Designing a minibinder for a Lactobacillaceae phospholipid-binding protein

The target is a phospholipid-binding protein of the PBP family from Lactobacillaceae, or possibly one domain of it. The binder is a helical miniprotein of 78 residues.

Target sequence: MMKINVPLEKGYLADQYAKYAPATQKIDGYPSQSFPIEITNLPVDTRFLAWTLVDFDSIPVMGFTYIHWIAANYPVLGSEALIPANLAQEGENFTRGQNSLYSQYVDVDNPQIINNYIGPMPPDKDHNYTLTVYALKQALPLPDGFFLNELRQATHNQPVVLEKMSIDILARS

Starting binder: MTDEELEELARLAQRKISARANADFLIATYKKGRASRRLVVRGMQEILRDLPELEAEFREKFAEHGLGEVFDEVIASR

In silico complex, binder last:
């Protein structure tokens, strides 16, 4: 089965990817440098990855889940992959989805952060952020700007998905 | 220096920060027995293709962790 690893310091997502990132690594106050993701034991015939980063611990705070990053069609070869640090701002050759800053209730108009990674900033206490990785046999028919529901429709009970694995990433308040 | 030139220097500085973060992560996950030598070599080759000026810095970084032979392979198998 796939194993997923991310940079942790004392059990927490490293500060540079989250709330305490330096100001030079934030855009409009949002941490914008994405963390690297190492995946090992990829299924045979995996050619692409997709992933989601979602905060379910936001529900008691604001009434809904918060989408921090969704991406698809990242090409891979072999049984191991590294999604590099800051793929979100620096990366090419993958499909970018909309996070929860795409909202009529949020006055954000910056595509650098809406179609991209925004780091954990738990406001009340430590939150777990759920990272889900999809190992894909082929590319999904998703355009840049896709939404989480479209990813779900493209992957739910679909043979293109060879494996789906989730981990919780703790971020400190 | 123009504003555009300052912005380019800032973007380059951030690319180097990202490259260092990647190198640190590859070393850490390799030392924990998670990433294979092949993944580390490939990852570092991609970084140095993009930012070749960091080669001496990364040679020293790998040597500090006892991984000088791994870095020799990064260079030799390009």

The site spans strands and loops of the target. Val6, Pro7, Pro36, Leu82, Pro84 and Ala85 offer nonpolar surface, while Asn5, Gln33, Glu38, Glu80, Asn86 and Glu90 offer polar partners. The binder meets it with its first two helices and the loop between them. All structures and binding effects here are model predictions, and experiments might show something different. Each design is built on, and compared with, the best so far, called the working design.

Are the binder mutations Asn22→Thr and Arg38→Ser expected to increase affinity for the target?

Prediction: Yes, an increase is expected. In the first helix, Asn22 rests against target Pro84 and Ala85 and hydrogen-bonds to the Ala85 backbone. Threonine, compact and still polar, keeps that bond and the Pro84 contact. Binder position 38, in the second helix, makes no lasting contact before or after.

Elsewhere, binder Arg42 gains a salt bridge to target Glu80, Phe25 reaches target Asn5, and Leu39 reaches target Glu38. Binder Thr29 loses its hold on Glu38, and Ser36 its backbone bond to Glu80. The gain may come from this resettling, and neither mutation can be credited alone. Both carry forward into the working design.

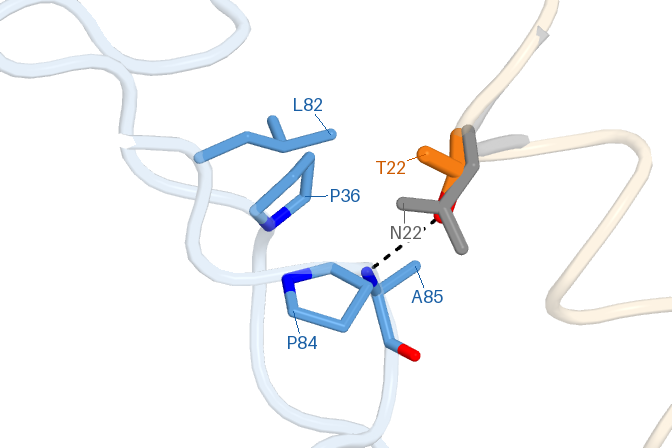
Asn22→Thr beside target Pro36, Leu82, Pro84 and Ala85, with the old side chain gray, the new one orange and target residues blue. These views use one predicted model apiece and draw its polar contacts as dashes; the description keeps to bonds found in a majority of the models.

Which label fits Phe25→Arg with Leu26→Lys: beneficial, detrimental or neutral?

Prediction: Detrimental, by a wide margin. In the first helix, binder Phe25 lies across target Asn5, Val6, Pro7, Pro36, Glu38 and Leu82, and its neighbor Leu26 also touches Leu82. The variant cannot be placed reliably on the target. Putting charges on this largely nonpolar patch probably costs both close packing and favorable contact with water.

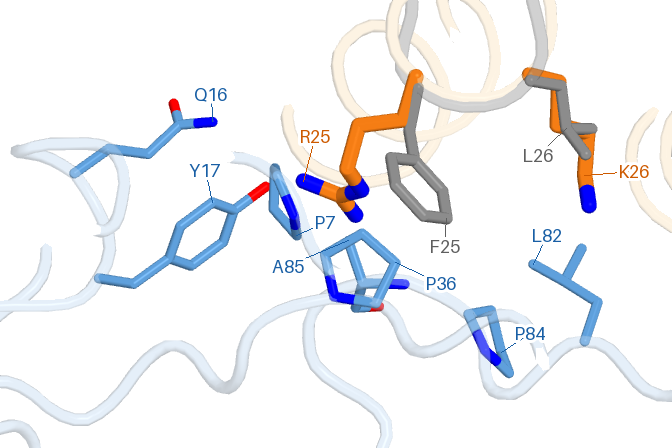
Phe25→Arg and Leu26→Lys, overlaid on the earlier pose, near target Pro7, Pro36 and Leu82.

Do Thr22→Gln and Phe25→Ala reduce binding to the target?

Prediction: Yes, they are expected to reduce it sharply. No dependable complex emerges. Alanine removes the ring that covers target Val6, Pro7 and Pro36, and glutamine may be too long to reproduce threonine's bond to the target Ala85 backbone. Either could be responsible.

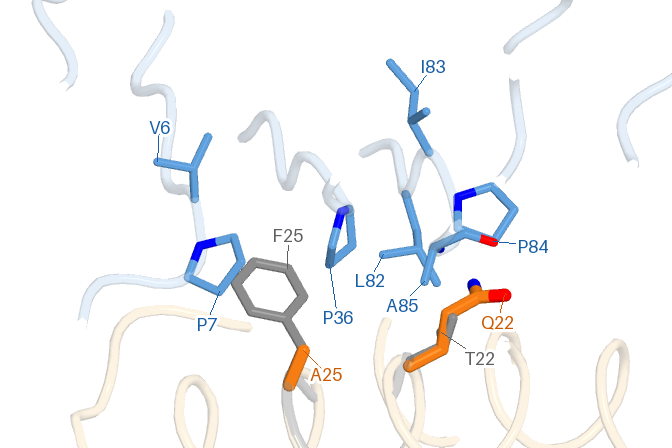
Phe25→Ala and Thr22→Gln, overlaid on the earlier pose, near target Pro7, Pro36, Pro84 and Ala85.

What is the effect of Gln14→His, Ala21→Ile, Thr22→Trp and Ala35→Arg on binding?

Prediction: Negative, and strongly so. Binder Gln14 only grazes the region of target Gln33, as Ala21 does near Gln16 and Tyr17. Thr22 sits against target Pro84, and Ala35, in the binder's loop, bonds to target Glu38 through its backbone. Every replacement is bulkier, and the variant's position is uncertain. Crowding is a plausible cause, especially from tryptophan.

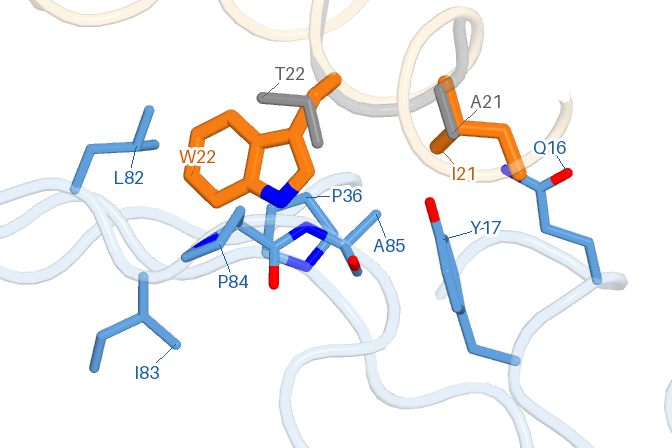
Thr22→Trp and Ala21→Ile, overlaid on the earlier pose, near target Gln16, Tyr17, Pro84 and Ala85.

How does Gln14→Glu with Phe25→Ala rate: helps, hurts or neutral?

Prediction: Hurts, badly. Binder Thr22 is intact this time, yet there is still no reliable placement. Gln14 makes only faint contacts, so stripping the Phe25 ring from target Pro7 and Pro36 seems the likelier cause. A new negative charge near target Glu90 could also contribute.

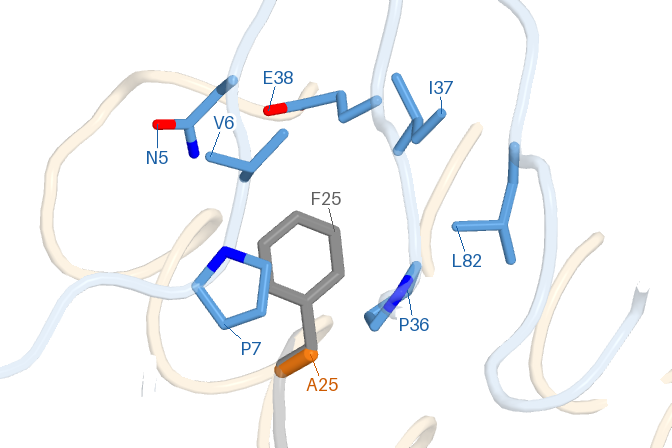
Phe25→Ala, overlaid on the earlier pose, near target Val6, Pro7, Pro36 and Leu82.

Are Phe25→Trp, Leu26→Tyr, Ser36→Lys and Leu39→Gln expected to increase affinity?

Prediction: No; a large decrease is expected. The larger rings may not fit where binder Phe25 and Leu26 meet target Leu82. Lysine could pair with target Glu80 in principle, but it replaces the short Ser36 side chain already hydrogen-bonded there. Glutamine adds polarity where Leu39, in the second helix, leans on target Glu38, Glu80 and Ala81. With no trustworthy complex, these effects cannot be separated.

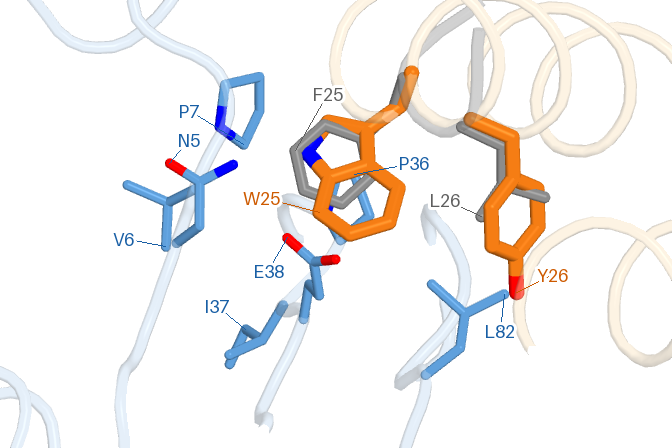
Phe25→Trp and Leu26→Tyr, overlaid on the earlier pose, near target Pro7, Pro36, Glu38 and Leu82.

Is the combination of Arg15→Asp, Ala21→Gln, Leu26→Ser and Leu39→Phe beneficial, detrimental or neutral?

Prediction: Detrimental, severely. The variant keeps Phe25 but has no convincing placement, so that ring alone appears insufficient. Serine gives up the nonpolar contact of binder Leu26 with target Leu82, and phenylalanine puts a rigid ring where Leu39 meets target Glu80 and Ala81. Binder positions 15 and 21 have only marginal contacts, though aspartate at 15 may repel target Glu90.

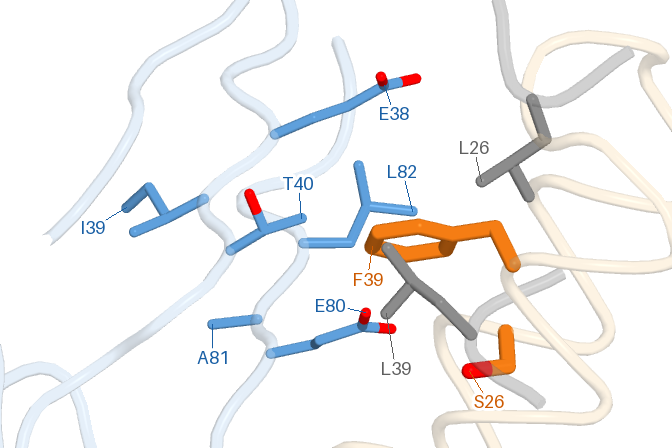
Leu39→Phe and Leu26→Ser near target Glu38, Glu80, Ala81 and Leu82.

Do Thr22→Val and Phe25→Arg reduce binding?

Prediction: Yes, a steep drop is expected. Valine has threonine's shape but lacks the hydroxyl that can bond to the target Ala85 backbone, and arginine again brings charge to the patch around target Pro7 and Pro36. The binder's position is unresolved. Since the other Arg25 design fares similarly, this says little about valine itself.

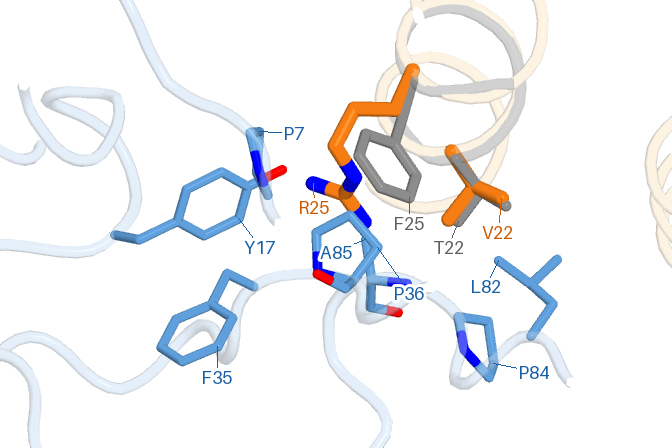
Phe25→Arg and Thr22→Val, overlaid on the earlier pose, near target Pro7, Pro36, Pro84 and Ala85.

What effect do Thr22→Glu and Leu39→Phe have on binding?

Prediction: Negative, by a large amount. Unlike binder Thr22, a charged glutamate cannot donate a hydrogen bond to the target backbone at Ala85, and it brings charge close to Pro84. Phenylalanine may crowd target Glu80 and Ala81, where leucine fits. No credible complex is available to show which matters more.

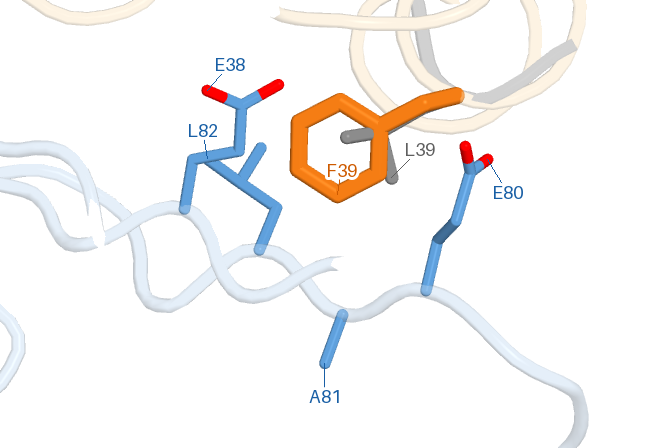
Leu39→Phe, overlaid on the earlier pose, near target Glu38, Glu80, Ala81 and Leu82.

How do Thr29→Ser, Arg34→Lys, Ala35→Val and Arg78→Gln rate together: helps, hurts or neutral?

Prediction: Helps. Binder Thr29, in the first helix, only brushes target Glu38, whereas serine hydrogen-bonds to both Glu38 and Asn5. In the loop, Lys34 keeps arginine's contact with target Asn5 and adds a hydrogen bond, while Val35 trades alanine's backbone bond to Glu38 for packing against it. Position 78, at the binder's end, has no lasting contact either way.

Binder Thr22 also reaches target Leu82, and Ser36 regains its backbone bond to Glu80. Arg42 exchanges its salt bridge for a bond to the Glu80 backbone, Phe25 loses Leu82, and Leu39 loses Glu38. A better polar fit around target Asn5 and Glu38 may explain the gain, though no mutation is isolated. All four carry forward into the new working design.

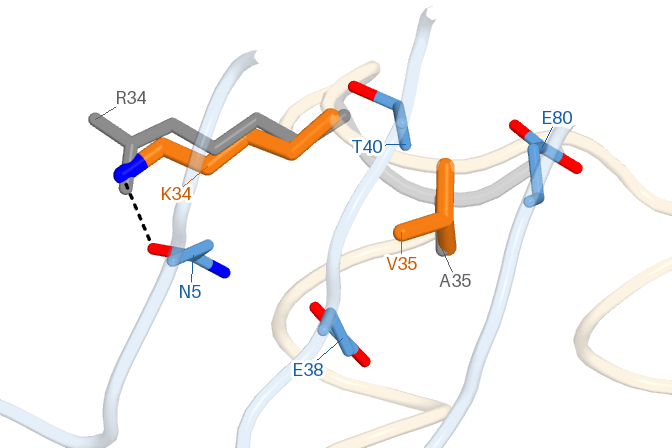
Arg34→Lys and Ala35→Val near target Asn5, Glu38, Thr40 and Glu80.

Are Ile17→Leu and Phe25→Met expected to increase affinity?

Prediction: No; a major decrease is expected. The binder shifts, and Met25 lies against target Tyr66, away from the patch that Phe25 covers. Position 17 goes from skimming target Gln25 to having no lasting contact. Binder Ser18 loses its bond to target Asn86, Lys34 its packing against Asn5, and Arg42 its bond to Glu80. Methionine is nonpolar but flexible, which suggests that the ring's flat shape helps hold the binder in place.

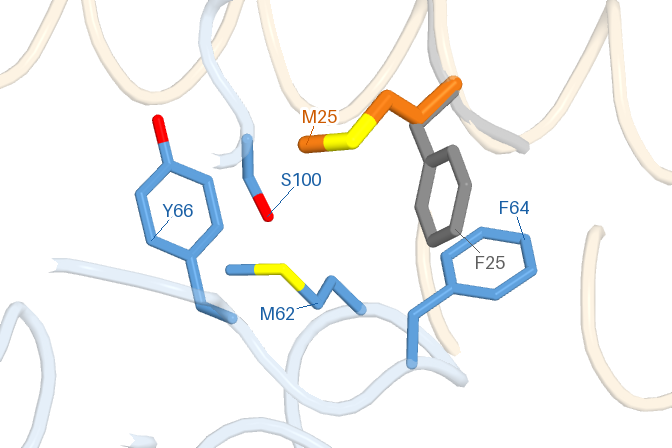
Phe25→Met, with the old binder overlaid on the new pose, near target Met62, Phe64, Tyr66 and Ser100.

Which label fits Arg15→Gln, Ser18→Asp, Phe25→Met and Leu39→Met: beneficial, detrimental or neutral?

Prediction: Detrimental, heavily. Binder Arg15 lies against target Glu90, and Ser18 touches Ala85 while hydrogen-bonding to Asn86 and Glu90. The mutations remove a positive charge and add a negative one beside that glutamate, which probably causes repulsion. The methionines may also fit less snugly than Phe25 and Leu39. The variant finds no reliable position.

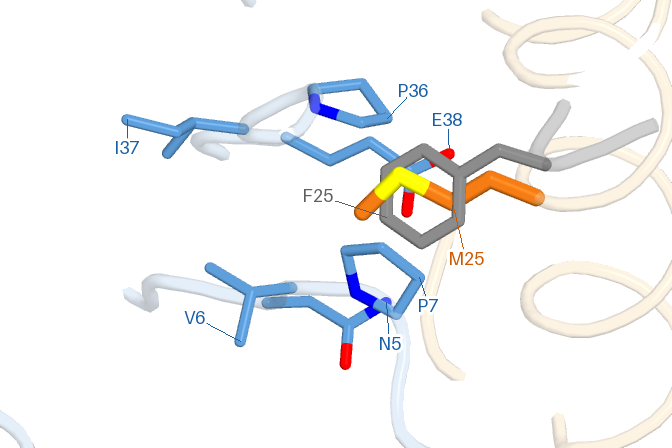
Phe25→Met near target Val6, Pro7, Pro36, Ile37 and Glu38.

Do Phe25→Ala and Lys34→Arg reduce binding?

Prediction: Yes, they are expected to reduce it. Binder Phe25 spans target Asn5 to Pro7 and Pro36 to Glu38, but alanine reaches only Pro36. Arg34 still touches target Asn5 but lacks lysine's hydrogen bond. The decline is milder than in the earlier Ala25 designs, perhaps because the revised polar contacts give support, although the accompanying mutations differ too.

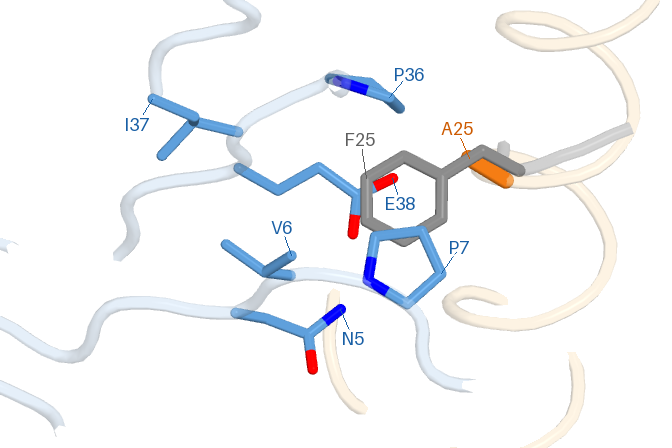
Phe25→Ala near target Asn5, Val6, Pro7, Pro36 and Glu38.

What is the effect of Gln14→Leu, Arg15→Gln, Ser29→Gly and Arg42→Tyr on binding?

Prediction: Negative, very much so. In the working design, binder Gln14 hydrogen-bonds to target Gln33, Ser29 to Asn5 and Glu38, and Arg42 to the Glu80 backbone, while Arg15 meets Glu90. Leucine and glycine have no side-chain groups for such bonds, and both arginine charges disappear. The complex becomes uncertain with Phe25 intact, suggesting that these polar residues matter collectively.

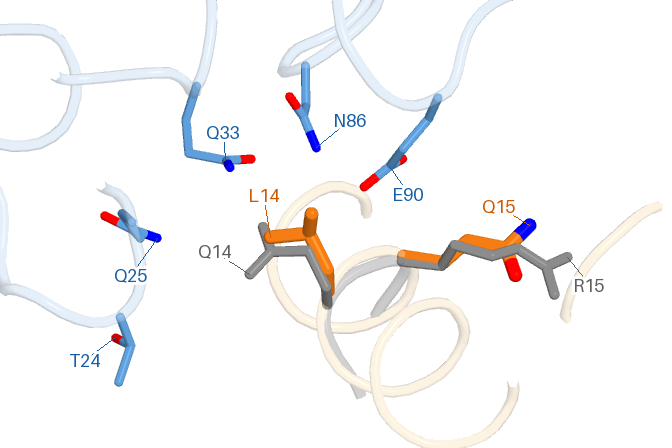
Gln14→Leu and Arg15→Gln, overlaid on the earlier pose, near target Gln33, Asn86 and Glu90.

How does Thr22→Gln with Ser29→Tyr rate: helps, hurts or neutral?

Prediction: Hurts, greatly. Binder Thr22 nestles against target Leu82 and Pro84 while bonding to the Ala85 backbone, and Ser29 links target Asn5 and Glu38. Both replacements can form hydrogen bonds, but their longer side chains probably overshoot these partners. No dependable placement results.

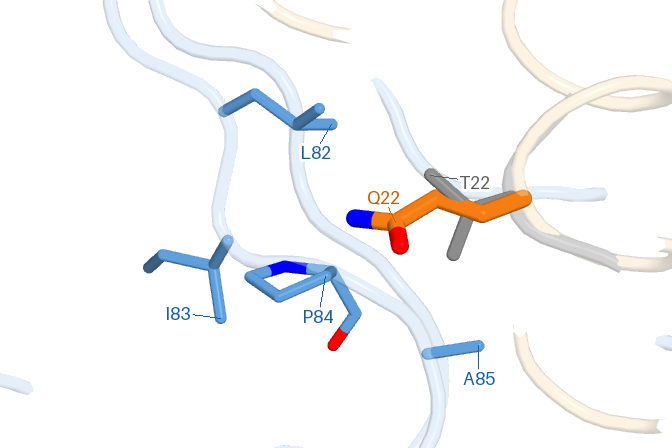
Thr22→Gln, overlaid on the earlier pose, near target Leu82, Ile83, Pro84 and Ala85.

The best design overall carries Asn22→Thr, Thr29→Ser, Arg34→Lys, Ala35→Val, Arg38→Ser and Arg78→Gln. It is predicted to bind far better than the starting design, and its interface is modelled with confidence.

Final binder: MTDEELEELARLAQRKISARATADFLIASYKKGKVSRSLVVRGMQEILRDLPELEAEFREKFAEHGLGEVFDEVIASQ

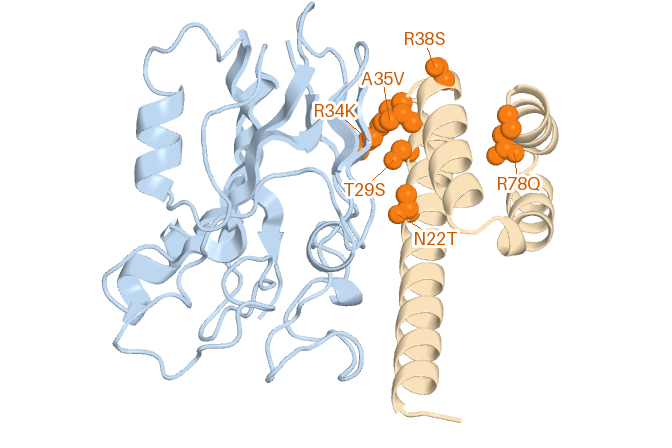
The whole final complex, with the target pale blue, the binder pale orange and side chains that differ from the start shown as orange spheres.

What does this target want from a binder? Mutations always come in groups here, so preferences at single positions are inferences. The predictions favor phenylalanine at binder position 25, over target Val6, Pro7 and Pro36, supported by Leu26 against Leu82 and Leu39 against Glu80 and Ala81. They favor small hydroxyl side chains where the surfaces come close: Ser18 at target Asn86 and Glu90, Thr22 at the Ala85 backbone, Ser29 at Asn5 and Glu38, and Ser36 at Glu80. Around these, binder Gln14 meets target Gln33, Arg15 meets Glu90, Lys34 meets Asn5, Val35 meets Glu38, and Arg42 meets Glu80.

The predictions disfavor replacing Phe25, whether with something smaller, larger, more flexible or charged. They also argue against long or bulky side chains at binder positions 22 and 29, replacing the leucines at 26 and 39, and placing acidic residues near target Glu90.